The target was an SCP2 domain-containing protein from Actinomycetes, or possibly one domain of it: MSYFADASEVYKYLGGVFRQANDTDGVGSTLRAADIVLRLDYSAPDSSITVVLKEPAIEVIEGDSELTPDVRMSMSADNGNKFWRGEYNVAVGLAKGQVKAKGPVSKILKLIPAAKPVFPIYRDLVSAKDSENA

The starting design was a 73-residue minibinder: SDEETLGRTISRREVDELMRLLGASEDDVNVFVVYLLKNGVRSRSAIRRQMEENFGPISERALDLVFKVVRRN

Predicted complex (target, then binder):
Amino acid sequence: MSYFADASEVYKYLGGVFRQANDTDGVGSTLRAADIVLRLDYSAPDSSITVVLKEPAIEVIEGDSELTPDVRMSMSADNGNKFWRGEYNVAVGLAKGQVKAKGPVSKILKLIPAAKPVFPIYRDLVSAKDSENA
Amino acid sequence: SDEETLGRTISRREVDELMRLLGASEDDVNVFVVYLLKNGVRSRSAIRRQMEENFGPISERALDLVFKVVRRN
């Protein structure tokens, strides 16, 4: 039913994709140039990830954080999975109330093109999990 | 469908025109417009400010079109 069994799995994949992206030439530098603290609040399972998209390295904080985010987004972890696979339309998600976003819209719009090069990285990351579930 | 859901807010023709007028992607236009609606950004001056912040200098035609979409919703 849910793609992720628990918050630890969310952190491994939805958090881990940023760590992998940071180590990928061209992709990490583009993300760090965004200069954004992004807070992602997932449900089903309940989990929170704070991503510091700044120089010199992307930081991923699992669970609650005292950092003040520039952008805060919330959605189900299943929709987070679909998004990072490149299979989810954020505008539709916002329109339907499946995604909520707070923060300057200029920073939100900056994140959309920055995320696209990460999609193949995420697909590779979850490929082992998908094979186990086949 | 995604197209039917977004079409209730902004038509395909309106999206295409804004992409051209703003030099913006389809995703940028759709997210921007839905975000304005969800956050209650409805006045012409507030919309202009958001458009200029996100897209730089804009034409009055682009502003008129976004304002028309927001008023209709």

The site was a largely helical, hydrophobic patch of the target that included Ala91, Val92, Leu94, Ala95, Val105, Ile108, Leu109 and Ile112. The binder laid its third helix across this patch through Val31, Phe32, Val34 and Tyr35, while Asp27 formed a salt bridge with target Lys116. Its first helix rested on target Val92, and its fourth reached target Ser106 and Leu109. All structures and binding outcomes described here were computed, not measured. Each round altered the best design so far, called the incumbent, and was judged against it.

Round 1 tried D28P/V31A, and predicted binding was far weaker. Binder Asp28 had only grazed target Leu109, whereas proline lay against Ser106, Leu109 and Lys110. Alanine at binder position 31 kept valine's contacts with target Ala91 and Leu109 but fell short of Ile112. The binder shifted, gaining contact with target Pro104 and losing the salt bridge to Lys116. Proline can strain a helix and alanine fills less space, so either change could have been responsible. The starting design remained the incumbent.

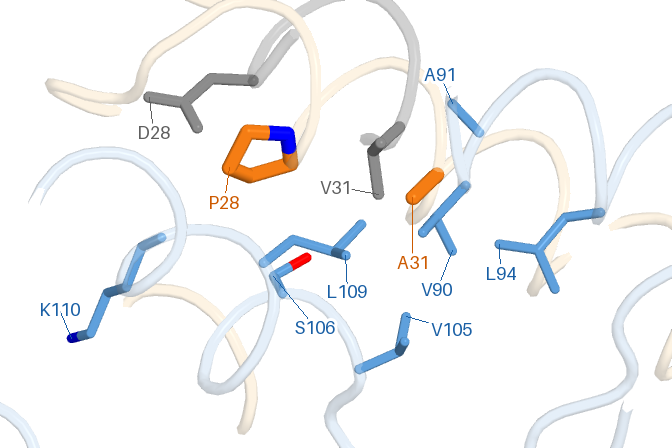
D28P/V31A is shown with old side chains in gray, new ones in orange, and target residues, including Ala91, Ser106, Leu109 and Lys110, in blue. These views use one predicted model apiece and draw its polar contacts as dashes; the description keeps to bonds found in a majority of the models.

In round 2, D28Q/Y35W ranked higher and became the incumbent. Unlike the shorter aspartate, binder Gln28 hydrogen-bonded to the backbone of target Leu109 and packed against Leu109 and Ile112. Binder Trp35 kept contact with target Val105 but gave up tyrosine's packing on Ala101 and Ile108 and its hydrogen bond to the Gly103 backbone. Binder Lys38 also gained a hydrogen bond to the backbone of target Leu94. Glutamine's reach and its ability to donate a hydrogen bond offer a plausible explanation, although the round did not separate the two changes.

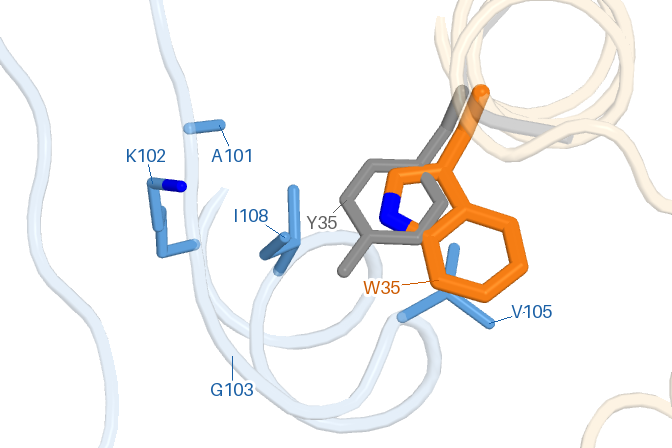
Y35W is shown beside target Ala101, Gly103, Val105 and Ile108.

Round 3 introduced D27Y/N54Y, which ranked far lower and was dropped. Binder Tyr27 traded the salt bridge with target Lys116 for packing on Ile112. Binder Tyr54 still touched target Ser106 and Leu109 but lacked asparagine's hydrogen bond to the Ser106 backbone. Although binder Trp35 gained contacts, Gln28 lost its hydrogen bond to target Leu109 and its packing on Ile112. One or both bulky rings may have disturbed the fit around the glutamine.

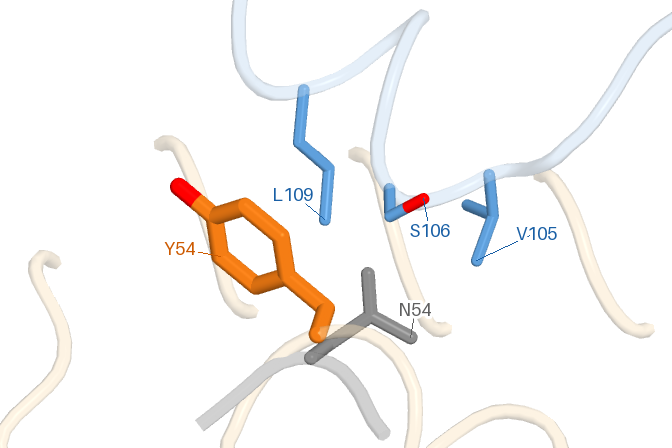
N54Y is shown with target Val105, Ser106 and Leu109.

S11T, in round 4, left predicted binding about the same and was not kept. Position 11 lay in a binder loop, where neither serine nor threonine made lasting contact with the target, so the added methyl group presumably had nothing to act on.

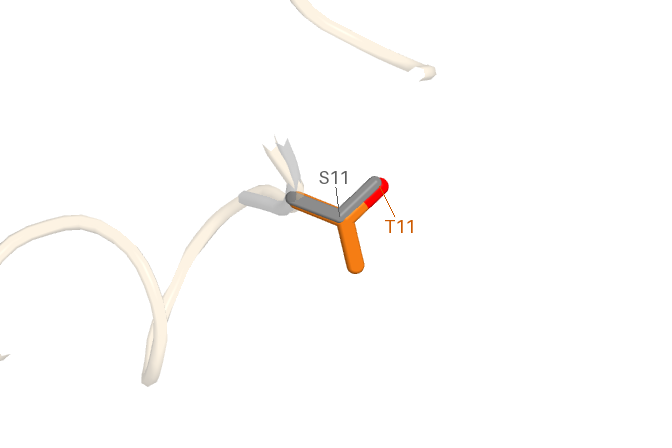
S11T is shown with no target residue near enough to be drawn.

Round 5 tested V31Y, which ranked about level with the incumbent. Binder Val31 had touched target Ala91, Leu109 and Ile112, and tyrosine extended this to Val90, Leu94, Val105 and Ile108. Meanwhile, binder Leu6 lost target Ala91, and binder Lys38 exchanged its hydrogen bond to target Leu94 for packing there and left Ala95. The gains and losses may have cancelled, a reminder that a wider footprint need not improve a design. Valine stayed.

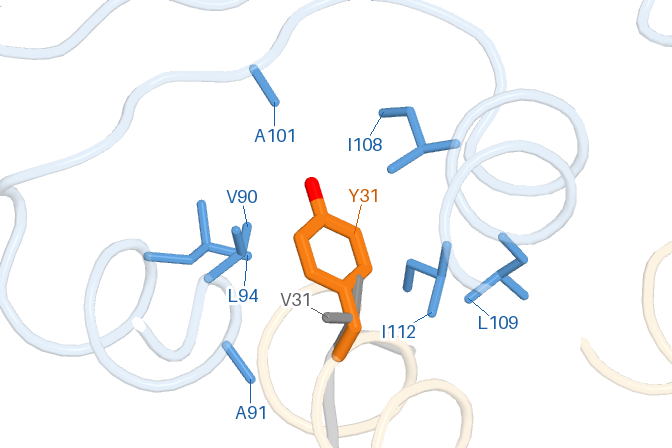
V31Y is shown among target Val90, Ala91, Leu94, Ile108, Leu109 and Ile112.

The round 6 pair, D2E/Q28S, was predicted to diminish binding. In the binder's first helix, Glu2 kept aspartate's contact with target Val92 and added Asn89. Binder Ser28, however, only brushed target Leu109 and Ile112 and made no backbone hydrogen bond. The bond from binder Lys38 to target Leu94 also disappeared, as did the packing of binder Phe55 on target Leu109. Serine was probably too short to stand in for glutamine, though this pair alone could not establish that. Neither change was retained.

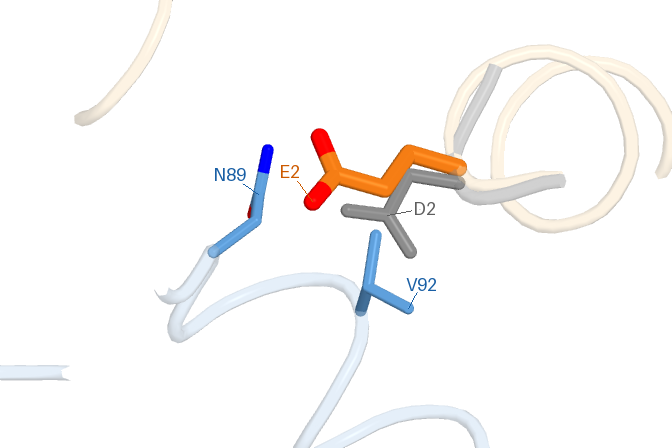
D2E is shown next to target Asn89 and Val92.

In round 7, Q28F was expected to hurt binding, and Gln28 stayed. The binder's new ring lay against target Leu109, Ile112 and Pro113, but could not hydrogen-bond to the Leu109 backbone. Binder Lys38 again lost its bond to target Leu94, and binder Phe55 its contact with target Leu109. Because this change came alone, it suggested that hydrophobic bulk at position 28 could not replace a well-placed amide.

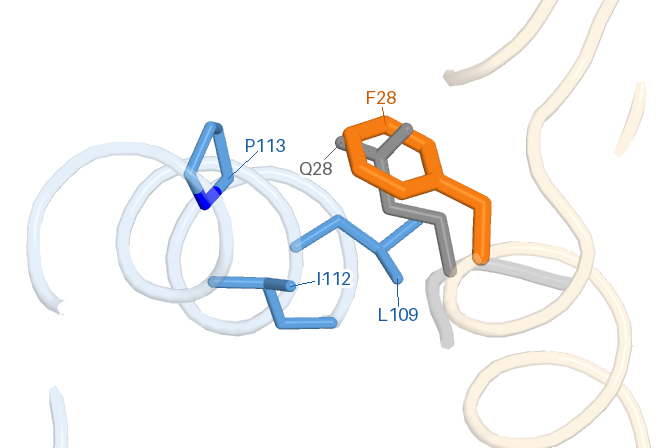
Q28F is shown against target Leu109, Ile112 and Pro113.

Round 8 made the change N54S, which was predicted to boost binding and was carried forward alongside D28Q/Y35W. In the binder's fourth helix, Asn54 had hydrogen-bonded to the backbone of target Ser106 and packed on Ser106 and Leu109. Serine kept only the packing on Ser106, and binder Lys38 lost its contact with target Ala95. These losses do not explain the improvement. A smaller side chain may simply have fitted more easily, which would agree with the result for the pair containing Tyr54.

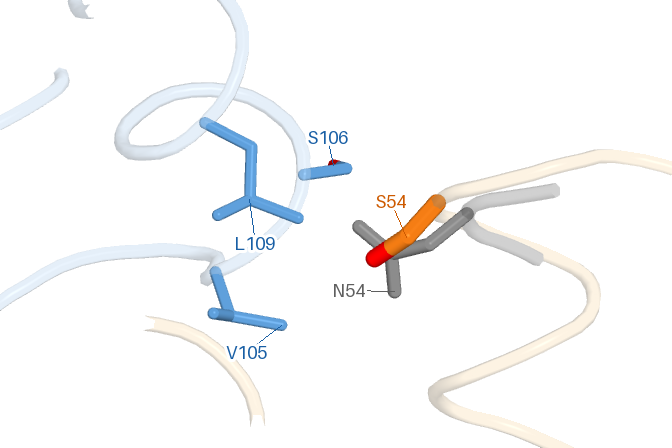
N54S is shown with target Val105, Ser106 and Leu109.

Round 9 tested D2E alone, and the ranking hardly moved, so Asp2 remained. As before, the longer binder side chain reached target Asn89 as well as Val92. Although the incumbent now carried Ser54, this neutral result pointed to Q28S as the likelier cause of the decline in round 6.

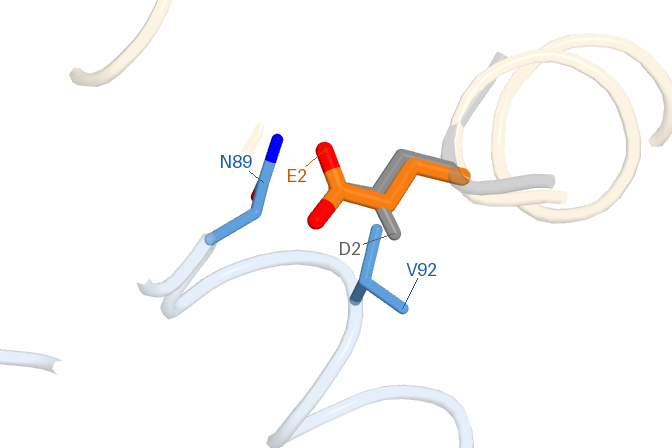
D2E is shown with target Asn89 and Val92.

With L6M/F32Y in round 10, predicted binding was weaker, and the incumbent stood. Binder Met6 touched target Ala91 and Val92 just as leucine had, and binder Tyr32 kept phenylalanine's contacts with target Val105 and Leu109. The losses appeared elsewhere, as binder Thr5 parted from target Lys96 and binder Ser54 from target Ser106. A hydroxyl can be costly to bury against hydrophobic residues, and flexible methionine can be costly to hold still, but the contacts did not single out either change.

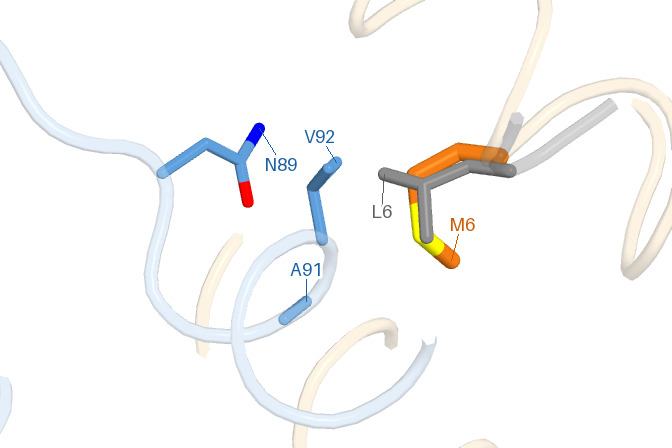
L6M is shown near target Asn89, Ala91 and Val92.

L6I, in round 11, was expected neither to help nor to hurt and was set aside. Like leucine, binder Ile6 rested on target Ala91 and Val92. The position evidently accepted either branched hydrophobic residue, though this did not settle whether methionine had been harmless.

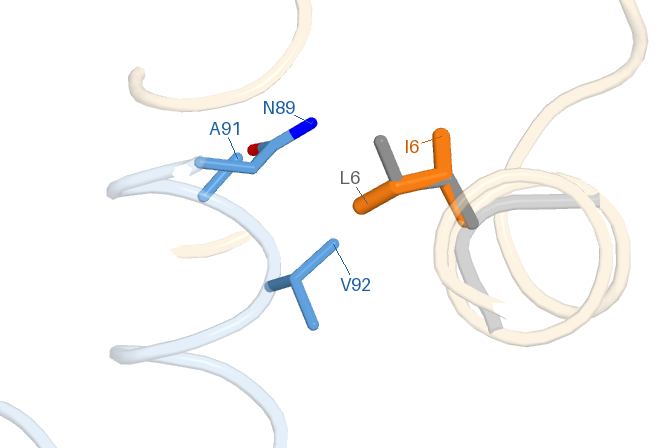
L6I is shown beside target Asn89, Ala91 and Val92.

Round 12 brought T5I, with essentially no effect on predicted binding. Isoleucine in the binder's first helix met the same target residues as threonine, Val92 and Lys96. Making the side chain more hydrophobic won it no new partner, and Thr5 was kept.

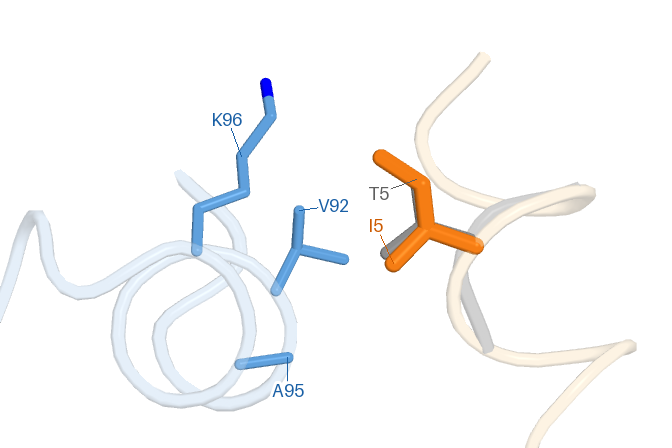
T5I is shown with target Val92, Ala95 and Lys96.

In round 13, D27L/Q50F ranked about the same as the incumbent and did not replace it. Binder Leu27 gave up the salt bridge to target Lys116 and settled against Val90 and Ile112. In the binder's fourth helix, Phe50 packed on target Val105, which glutamine had scarcely reached, and binder Val31 gained contact with target Leu94. The added hydrophobic contact may have done no more than offset the lost charge pair.

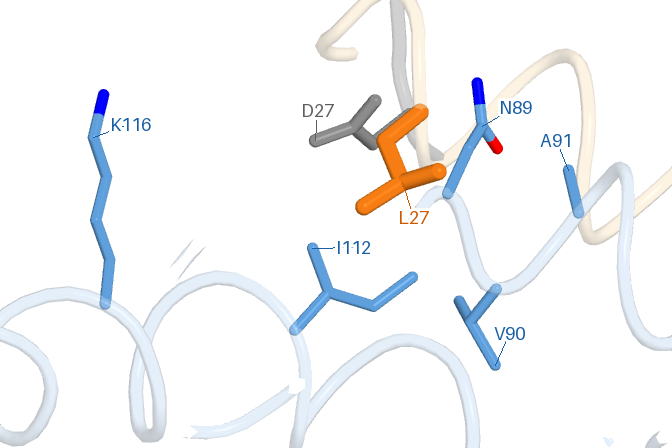
D27L is shown among target Val90, Ile112 and Lys116.

Round 14 tried Q50M, and predicted binding held steady. Binder Met50, like glutamine, only skimmed target Val105, although binder Trp35 picked up contact with target Ile108. Position 50 seemed too peripheral for the swap to matter, and the change was not adopted.

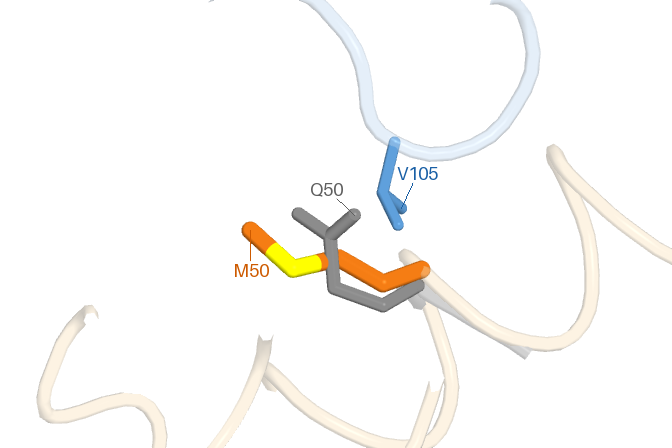
Q50M is shown near target Val105.

K38V, in round 15, made no clear difference to the ranking. In the incumbent, binder Lys38 on the third helix had only glancing contact with target Leu94, Ala95 and Gly97, and valine retained just a faint touch on Leu94. There was apparently little to lose by removing lysine's length and charge, but with no gain either, Lys38 stayed.

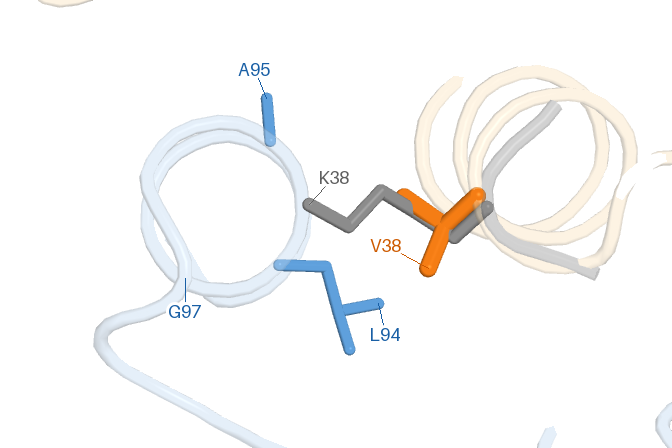
K38V is shown with target Leu94, Ala95 and Gly97.

Round 16 introduced Q50E, which ranked on a par with the incumbent and was not kept. Binder Glu50 remained at the fringe of target Val105, as glutamine had been, and its negative charge found no partner on the target. This fitted the indifference of position 50 to the other side chains tried there.

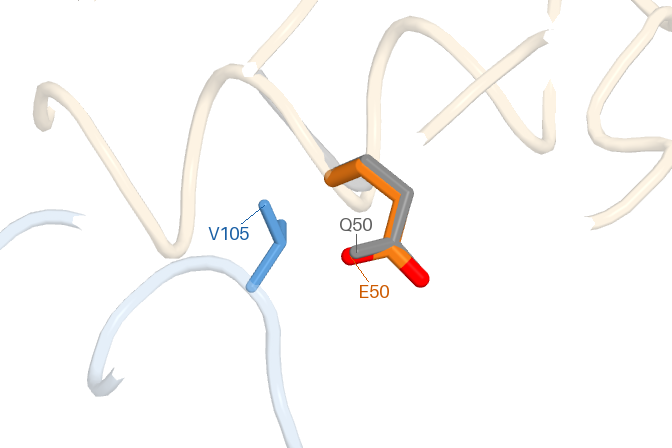
Q50E is shown beside target Val105.

In round 17, D27L alone left predicted binding about unchanged, and Asp27 was retained. Binder Leu27 again exchanged the salt bridge with target Lys116 for packing on Val90 and Ile112. Binder Val31 gained target Leu94, while binder Lys38 packed on target Ala95 and hydrogen-bonded to its backbone. The salt bridge thus appeared replaceable, so its loss alone was unlikely to explain round 3.

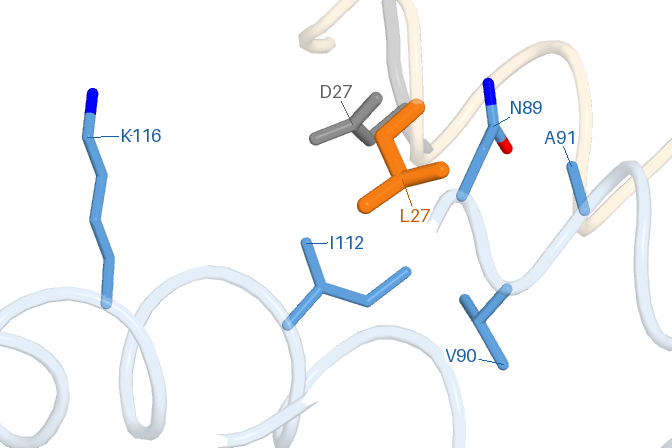
D27L is shown with target Val90, Ile112 and Lys116.

The best design overall carried D28Q/Y35W/N54S and ranked far higher than the start, with a confidently predicted interface: SDEETLGRTISRREVDELMRLLGASEDQVNVFVVWLLKNGVRSRSAIRRQMEESFGPISERALDLVFKVVRRN

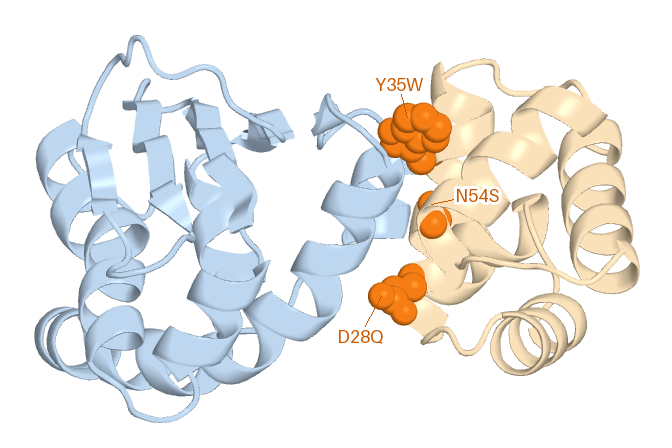
The whole final complex is shown with the target in pale blue, the binder in pale orange, and side chains that differ from the start as orange spheres.

Against this target, the predictions favored a binder whose third helix presented a hydrophobic face. Binder Val31 covered target Ala91, Leu109 and Ile112, Phe32 covered target Val105 and Leu109, Val34 met target Leu94 and Ala95, and Trp35 met target Val105, although tryptophan's own contribution was never isolated. Binder Phe55 added packing on target Leu109, and binder Asp2, Thr5 and Leu6 gathered around target Val92. The clearest preferences were for glutamine at binder position 28, long enough to pack while hydrogen-bonding to the target's Leu109 backbone, and for a small serine at position 54 beside target Ser106.

The predictions tolerated, without rewarding, binder Glu2, Ile5, Ile6, Thr11, Leu27, Tyr31, Val38 and varied side chains at position 50. They argued against phenylalanine and probably serine at position 28, and against the pairs L6M/F32Y and especially D28P/V31A and D27Y/N54Y, whose members were not tested separately. Extra contact did not reliably strengthen predicted binding, and the fit around target Ser106, Leu109 and Ile112 appeared to matter more.